# Designing a minibinder against SdpR

The target is the bacterial transcriptional repressor SdpR.

Target sequence: MVNYEKQARIFKVLSVDTRIRMLELLKGGPLCVNALSKRLGITPSAVSQNLRILRDADLVVADKQGYFVHYGINRQTMTELRSLANGVFSMPNLL

Starting binder: SRLLRRLERGSDPPARFMLALLRHLARRARREGPRGRRRVLRNARRVFRLFEVDADEAIEALEELIRER

In silico complex, binder last:
């Protein structure tokens, strides 16, 4: 069943350009804070703040690799959201 | 929009979720003015693309909600 609190957190992500861009970058593979900072042109502190919001929404996962934490897309959450959207949006073959 | 009317009549969790999302985005677009409208529509398309769904009908509904206010 749908978790409305998780959905509300996802609404917040959908409202912010920087977080959408961050997800787009992470879809291409896991990145650490410094790599995201360089790609986004914002400070590592701002990246960490945005990553915290994305983690709270279960949109990203952290993977510790030695001294650095890498962040990647939570594939399970993406699959759940895709299934939800397809169930609501009329697909041509849902007759 | 047919999607918007269908969502407003529906009571199931997926329909309520989608309607709430579209209304939230529309309120944000109106709050931010004309440039905000363009940004909200662009970002909505990007998000739906991230989820790998065809969002044309959803974007049409969002545009309608923004115009009605």
């Amino acid at each position: 069943m749908v978790n409305y609190e998780k959905q509300a957190r996802i609404f917040k992500v959908l409202s912010v350009d920087t977080r959408i861009r961050m997800l787009e970058l992470l879809k291409g593979g896991p990145l650490c804070v410094n790599a995201l900072s360089k790609r986004l042109g914002i400070t590592p502190s701002a990246v960490s703040q945005n990553l915290r919001i994305l983690r709270d929404a279960d949109l990203v996962v952290a993977d510790k690799q030695g001294y650095f934490v890498h962040y990647g897309i939570n594939r399970q959450t993406m699959t759940e959201l895709r299934s939800l959207a397809n169930g609501v949006f009329s697909m041509p073959n849902l007759l | 929009s047919r999607l918007l009317r269908r969502l407003e009549r529906g009571s199931d969790p997926p329909a309520r979720f989608m309607l709430a999302l579209l209304r939230h985005l529309a309120r944000r677009a109106r709050r931010e003015g004309p440039r905000g409208r363009r940004r909200v529509l662009r970002n909505a398309r990007r998000v739906f693309r991230l989820f790998e769904v065809d969002a044309d009908e959803a974007i049409e509904a969002l545009e309608e909600l923004i115009r009605e206010r």

Every structure and outcome here comes from computed predictions, not from measurements of binding.

## Helix 3 and the loop beyond it

What happens when the binder takes L3→I in helix 1 and V47→L in helix 3?

Result: The candidate is level by the score with its parent, the best design so far, which stays. I3 picks up target F89, while position 47 keeps target L14 but loses I20. The gains and losses may offset each other.

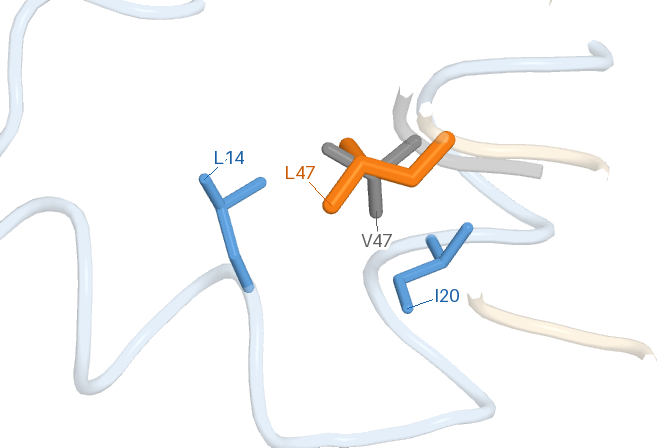
V47→L beside target L14 and I20, with the old side chain gray, the new one orange and target residues blue. Only one of the repeated predictions is pictured each time, with dashes for its possible hydrogen bonds; the discussion ignores those that don't recur across predictions.

How do R46→Q and V47→M fare together in helix 3?

Result: The score hardly moves, so the parent stays. Neutral Q46 gives up the salt bridges to target D17 and E24, and M47 trades target I20 for F11. Those bridges appear dispensable, at least alongside methionine.

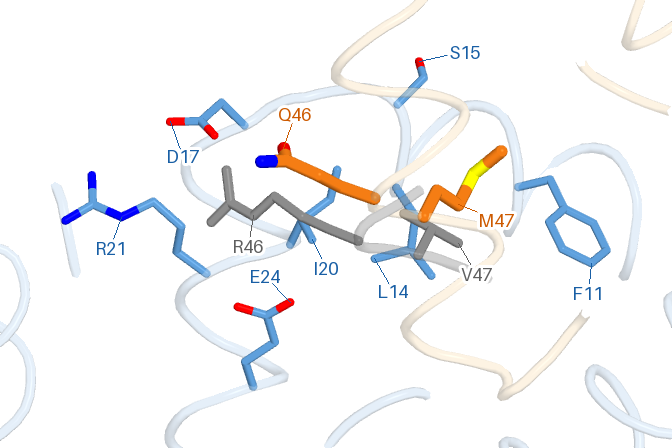
R46→Q and V47→M among target F11, L14, D17, I20 and E24.

Does E52→D, in the loop after helix 3, make a difference?

Result: It is about even by the score and is not kept. The shorter acid still forms salt bridges with target K27 and R82, suggesting that either length serves.

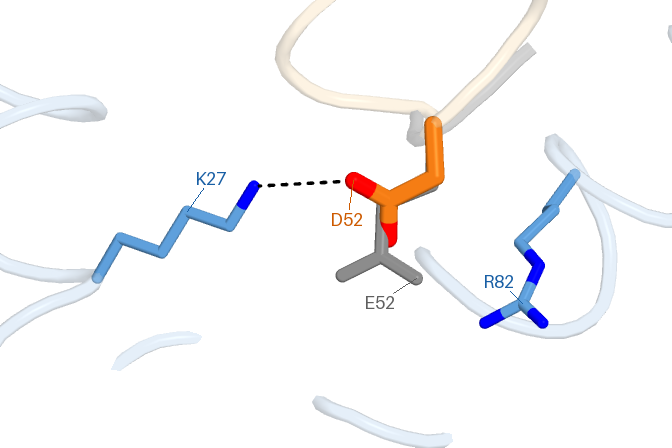
E52→D beside target K27 and R82.

## Helices 2 and 3 against the target

What about R28→S in helix 2 with F51→R in helix 3?

Result: Far inferior by the score, this candidate is dropped. In the parent, R28 rests on target S15, and F51 on target M78 and L81. The candidate cannot be placed reliably. A charge among those nonpolar residues is a plausible cause, though neither replacement is tested alone.

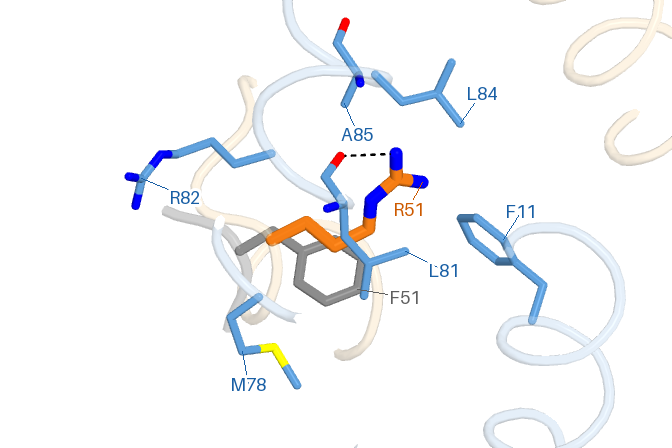
F51→R near target M78, L81 and A85.

What follows from R16→T in helix 2 and L50→R in helix 3?

Result: The pair is far inferior by the score, and the parent remains. Binder R16 originally hydrogen-bonds to target Y4, while L50 lies against target L23 and E24. No dependable arrangement emerges for the candidate, so losing the hydrogen bond or leucine's packing could each be responsible.

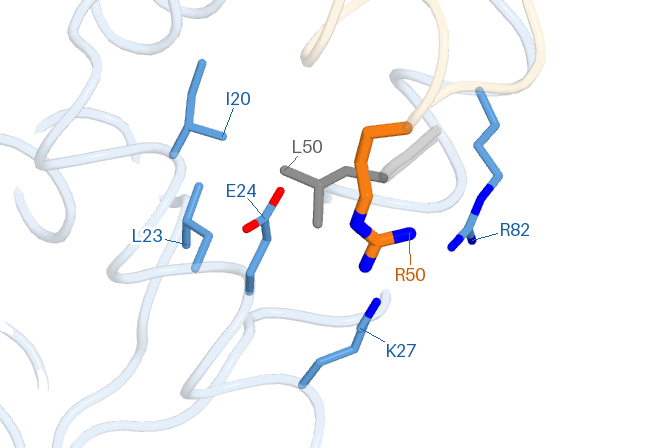
L50→R near target L23, E24 and K27.

How does R28→L do alone in helix 2?

Result: It roughly ties by the score and is set aside. Arginine sits against target S15 and leucine only grazes it, so this contact seems to matter little.

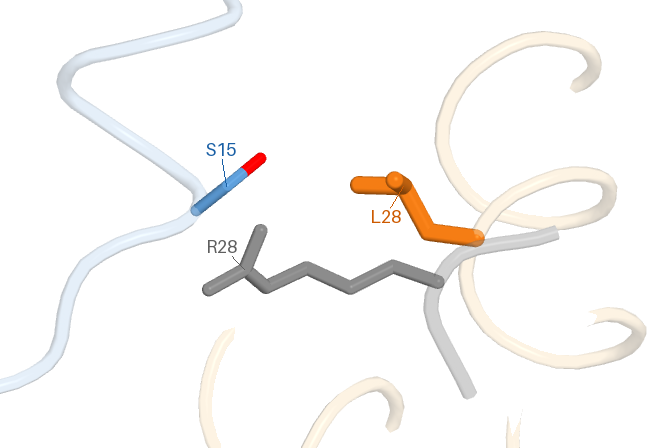
R28→L beside target S15.

What does P14→G do near the start of helix 2?

Result: This candidate is far superior by the score and becomes the parent. Proline presses on target L84 and V88, which glycine scarcely reaches. Elsewhere, binder L50 gains a backbone hydrogen bond to target R82, and F51 meets target A85. Removing the rigid ring may let the binder settle more closely.

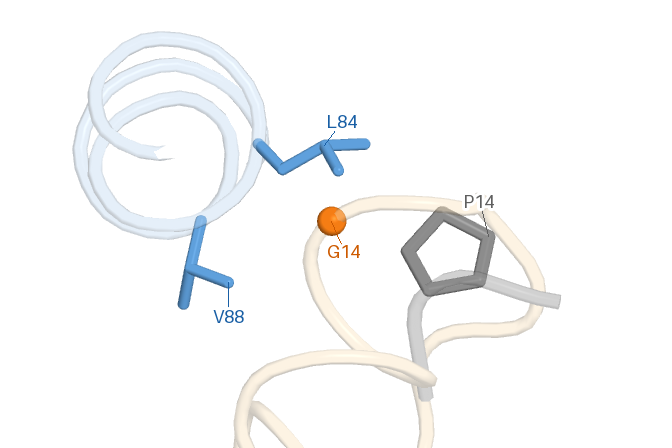
P14→G beside target L84 and V88.

And A15→S in helix 2 with F51→L in helix 3?

Result: Superior by the score, the pair is carried forward. Position 15 only brushes target V88, before and after. L51 gives up target L14 and M78 but keeps L81, A85 and a backbone hydrogen bond to N86, while binder H24 loses its bond to target S15. These losses do not explain the gain, and neither replacement can claim it alone.

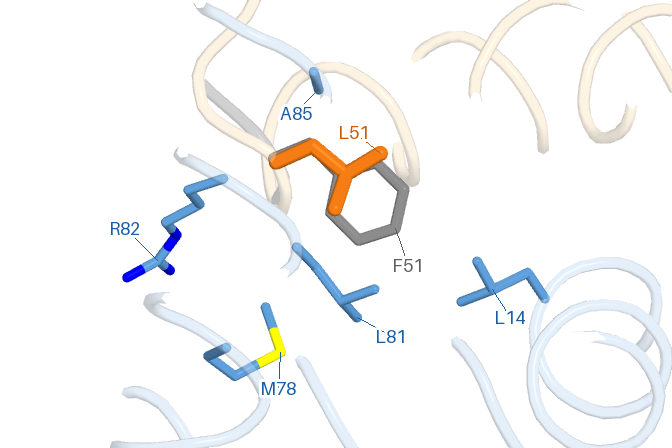
F51→L among target L14, M78, L81 and A85.

How does helix 2 respond to L21→I and H24→N?

Result: The candidate is inferior by the score and is discarded. I21 still meets target F11, but N24 loses histidine's packing on that residue and its hydrogen bond to the F11 backbone. Binder A20 also leaves F11. Poorer coverage of the ring may outweigh new contacts with target Y4.

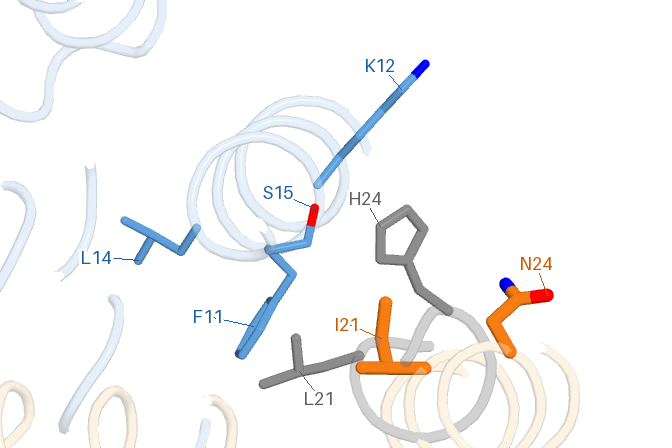
L21→I and H24→N near target F11, L14 and S15.

What about L25→V and R28→F, farther along that helix?

Result: By the score they are inferior, so the parent stays. V25 loses leucine's light touch on target L14 and S15. F28 still lies against S15 but cannot donate arginine's hydrogen bond to its backbone. Valine's lower preference for helices may contribute, though the two effects are not separated.

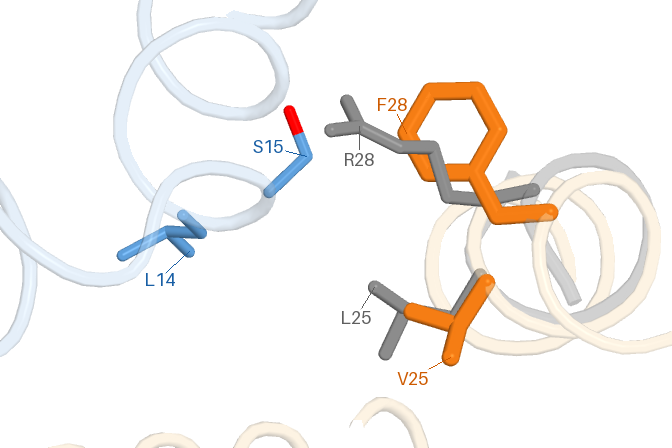
L25→V and R28→F beside target L14 and S15.

## Around target F89, L23 and I20

Does E57→Y in helix 4 change anything?

Result: The score is essentially unchanged, and E57 stays. Both side chains lie against target F89, and binder H24 regains its hydrogen bond to target S15. An aromatic partner for F89 brings no evident advantage here.

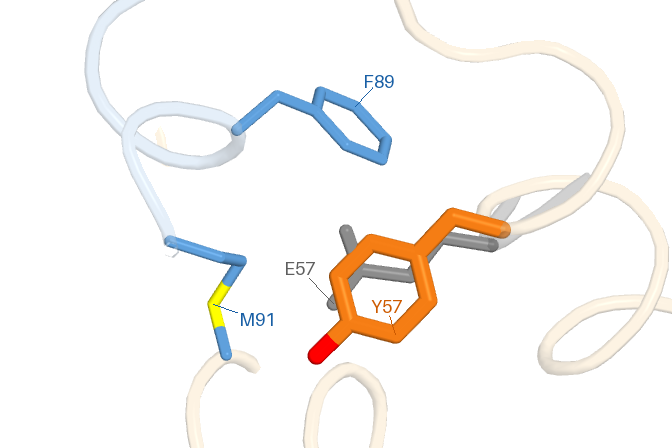
E57→Y beside target F89 and M91.

What if R28→V in helix 2 accompanies L50→R in helix 3?

Result: This pairing is far inferior by the score and is dropped. The parent's R28 hydrogen-bonds to the backbone of target S15, and its L50 contacts target L23 and E24. The candidate has no trustworthy placement. Both candidates carrying R50 fare very poorly, which points toward a need for nonpolar packing there without proving it.

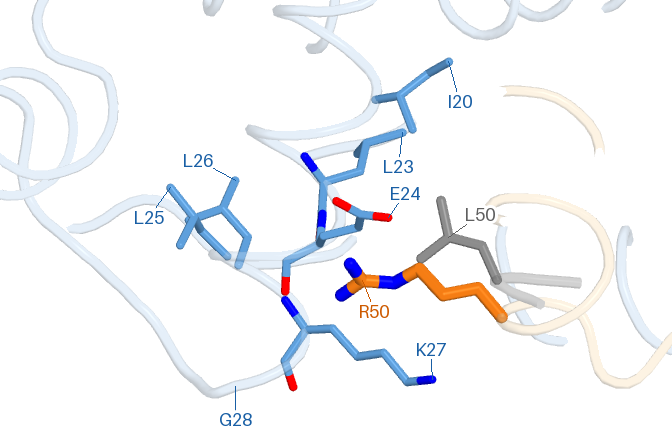
L50→R laid onto the earlier design's pose, near target L23, E24 and K27.

How do V47→L in helix 3 and E57→V in helix 4 combine?

Result: They are inferior by the score, and neither is kept. Position 47 still touches target L14 and I20, and position 57 target F89. However, binder N43 and R46 lose target I20, and binder R6 loses its hydrogen bond to the backbone of target V88. The cost may lie in these indirect changes.

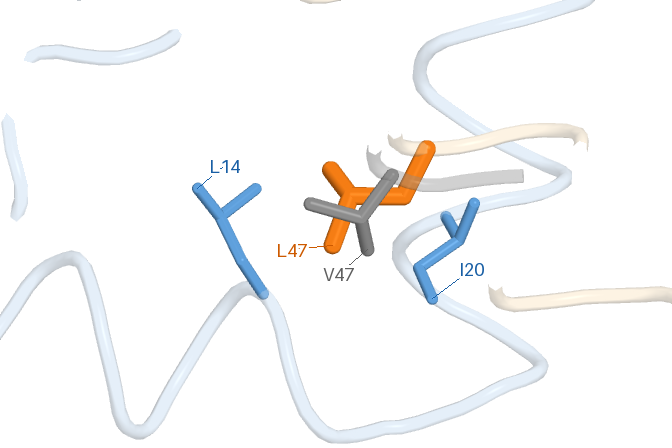
V47→L, from the paired replacement, beside target L14 and I20.

What does V47→L do by itself?

Result: Alone it is far inferior by the score, so valine stays. Leucine keeps target L14 and I20, but binder N43 and R46 again lose I20, and L50 loses target E24. The extra bulk may lift these neighbors away. Any such crowding depends on context, since leucine and methionine are tolerated in paired replacements on the starting design.

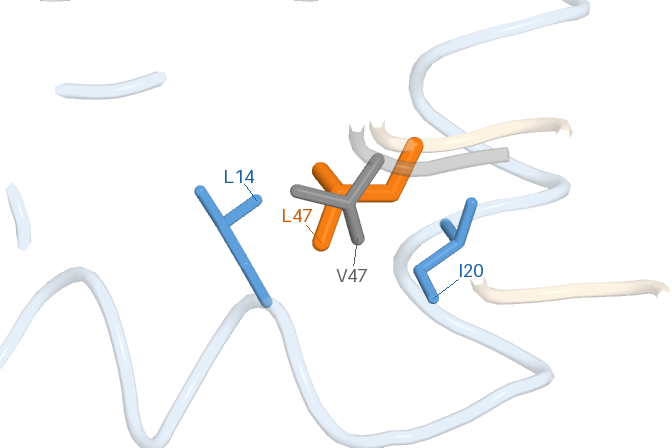
V47→L beside target L14 and I20.

## The flanking contacts and helix 2

What comes of R6→K in helix 1 with R49→E in helix 3?

Result: The candidate is comparable by the score, leaving the parent in place. K6 preserves the hydrogen bonds to the backbone of target V88 and M91. Position 49 hardly reaches target K27 with either charge, which may be why the reversal is tolerated.

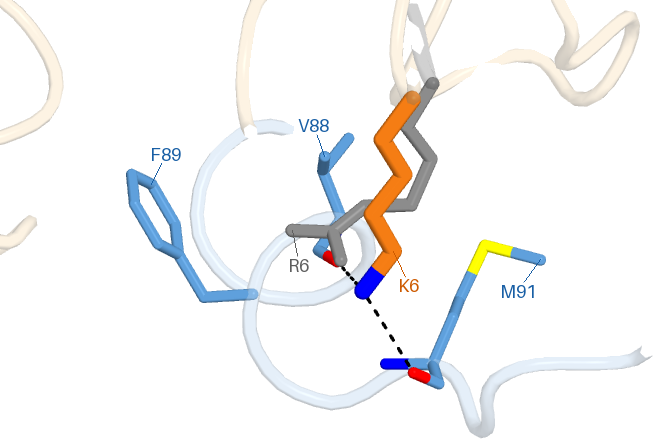
R6→K near target V88, F89 and M91.

How do A20→G and R28→I fare in helix 2?

Result: The candidate is superior by the score and takes over as parent. G20 largely withdraws from target F11, and I28 only skims target S15, without arginine's hydrogen bond. Binder L21 now reaches target L14. Smaller side chains may let the helix seat better, though the credit belongs to the pair.

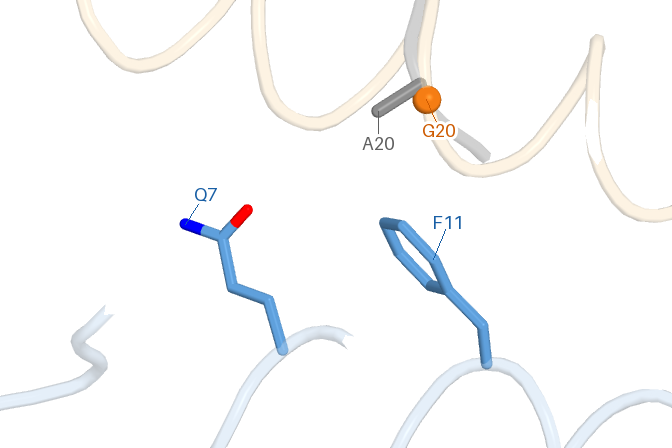
A20→G beside target Q7 and F11.

What about G14→A and L25→I in the same helix?

Result: By the score the pair is far inferior, and it is not kept. A14 presses on target L84 and G87, where glycine makes little contact, and I25 loses leucine's contact with target S15. Binder L21 also loses target L14. Crowding at position 14 would fit the earlier proline result, but L25→I may contribute too.

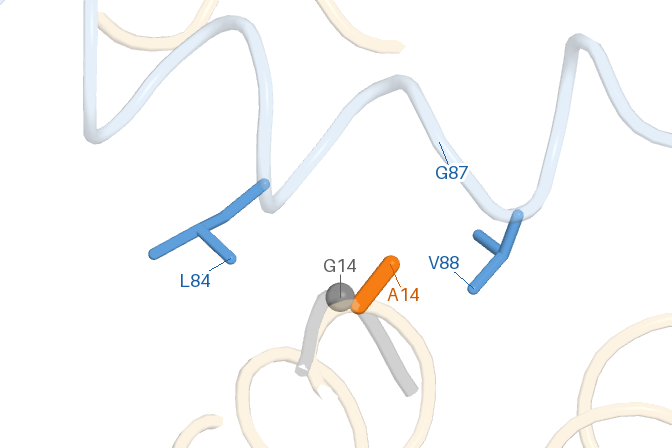
G14→A near target L84, G87 and V88.

## The whole interface

The best design carries P14→G, A15→S, A20→G, R28→I and F51→L. It is far superior to the start by the score, and its interface is predicted with confidence.

Final binder: SRLLRRLERGSDPGSRFMLGLLRHLARIARREGPRGRRRVLRNARRVFRLLEVDADEAIEALEELIRER

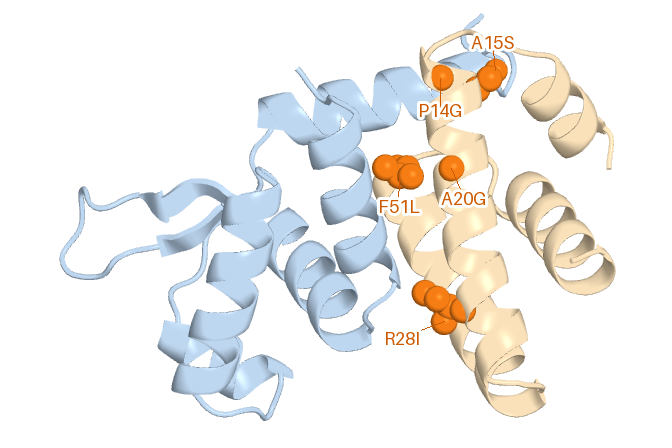
The final complex, with the target pale blue, the binder pale orange and side chains that differ from the start as orange spheres.

The predictions favor a largely nonpolar binder face. F17, M18 and L21 in helix 2 cover target F11, L14 and the patch from L81 to F89, with H24 also on F11. In helix 3, V47 meets target L14 and I20, L50 meets L23, and L51 meets L81 and A85. Helices 1 and 4 add contacts around target V88 and F89.

Charged positions look more flexible. Binder R46 pairs with target D17 and E24, though glutamine is tolerated alongside M47, and either acid at position 52 reaches target R82.

The clearest predicted preferences concern size: glycine at binder position 14 and, in the improved design, valine over leucine at 47. With less certainty, because the replacements come in pairs, the predictions favor keeping L21, H24 and L25, and avoiding arginine at positions 50 and 51.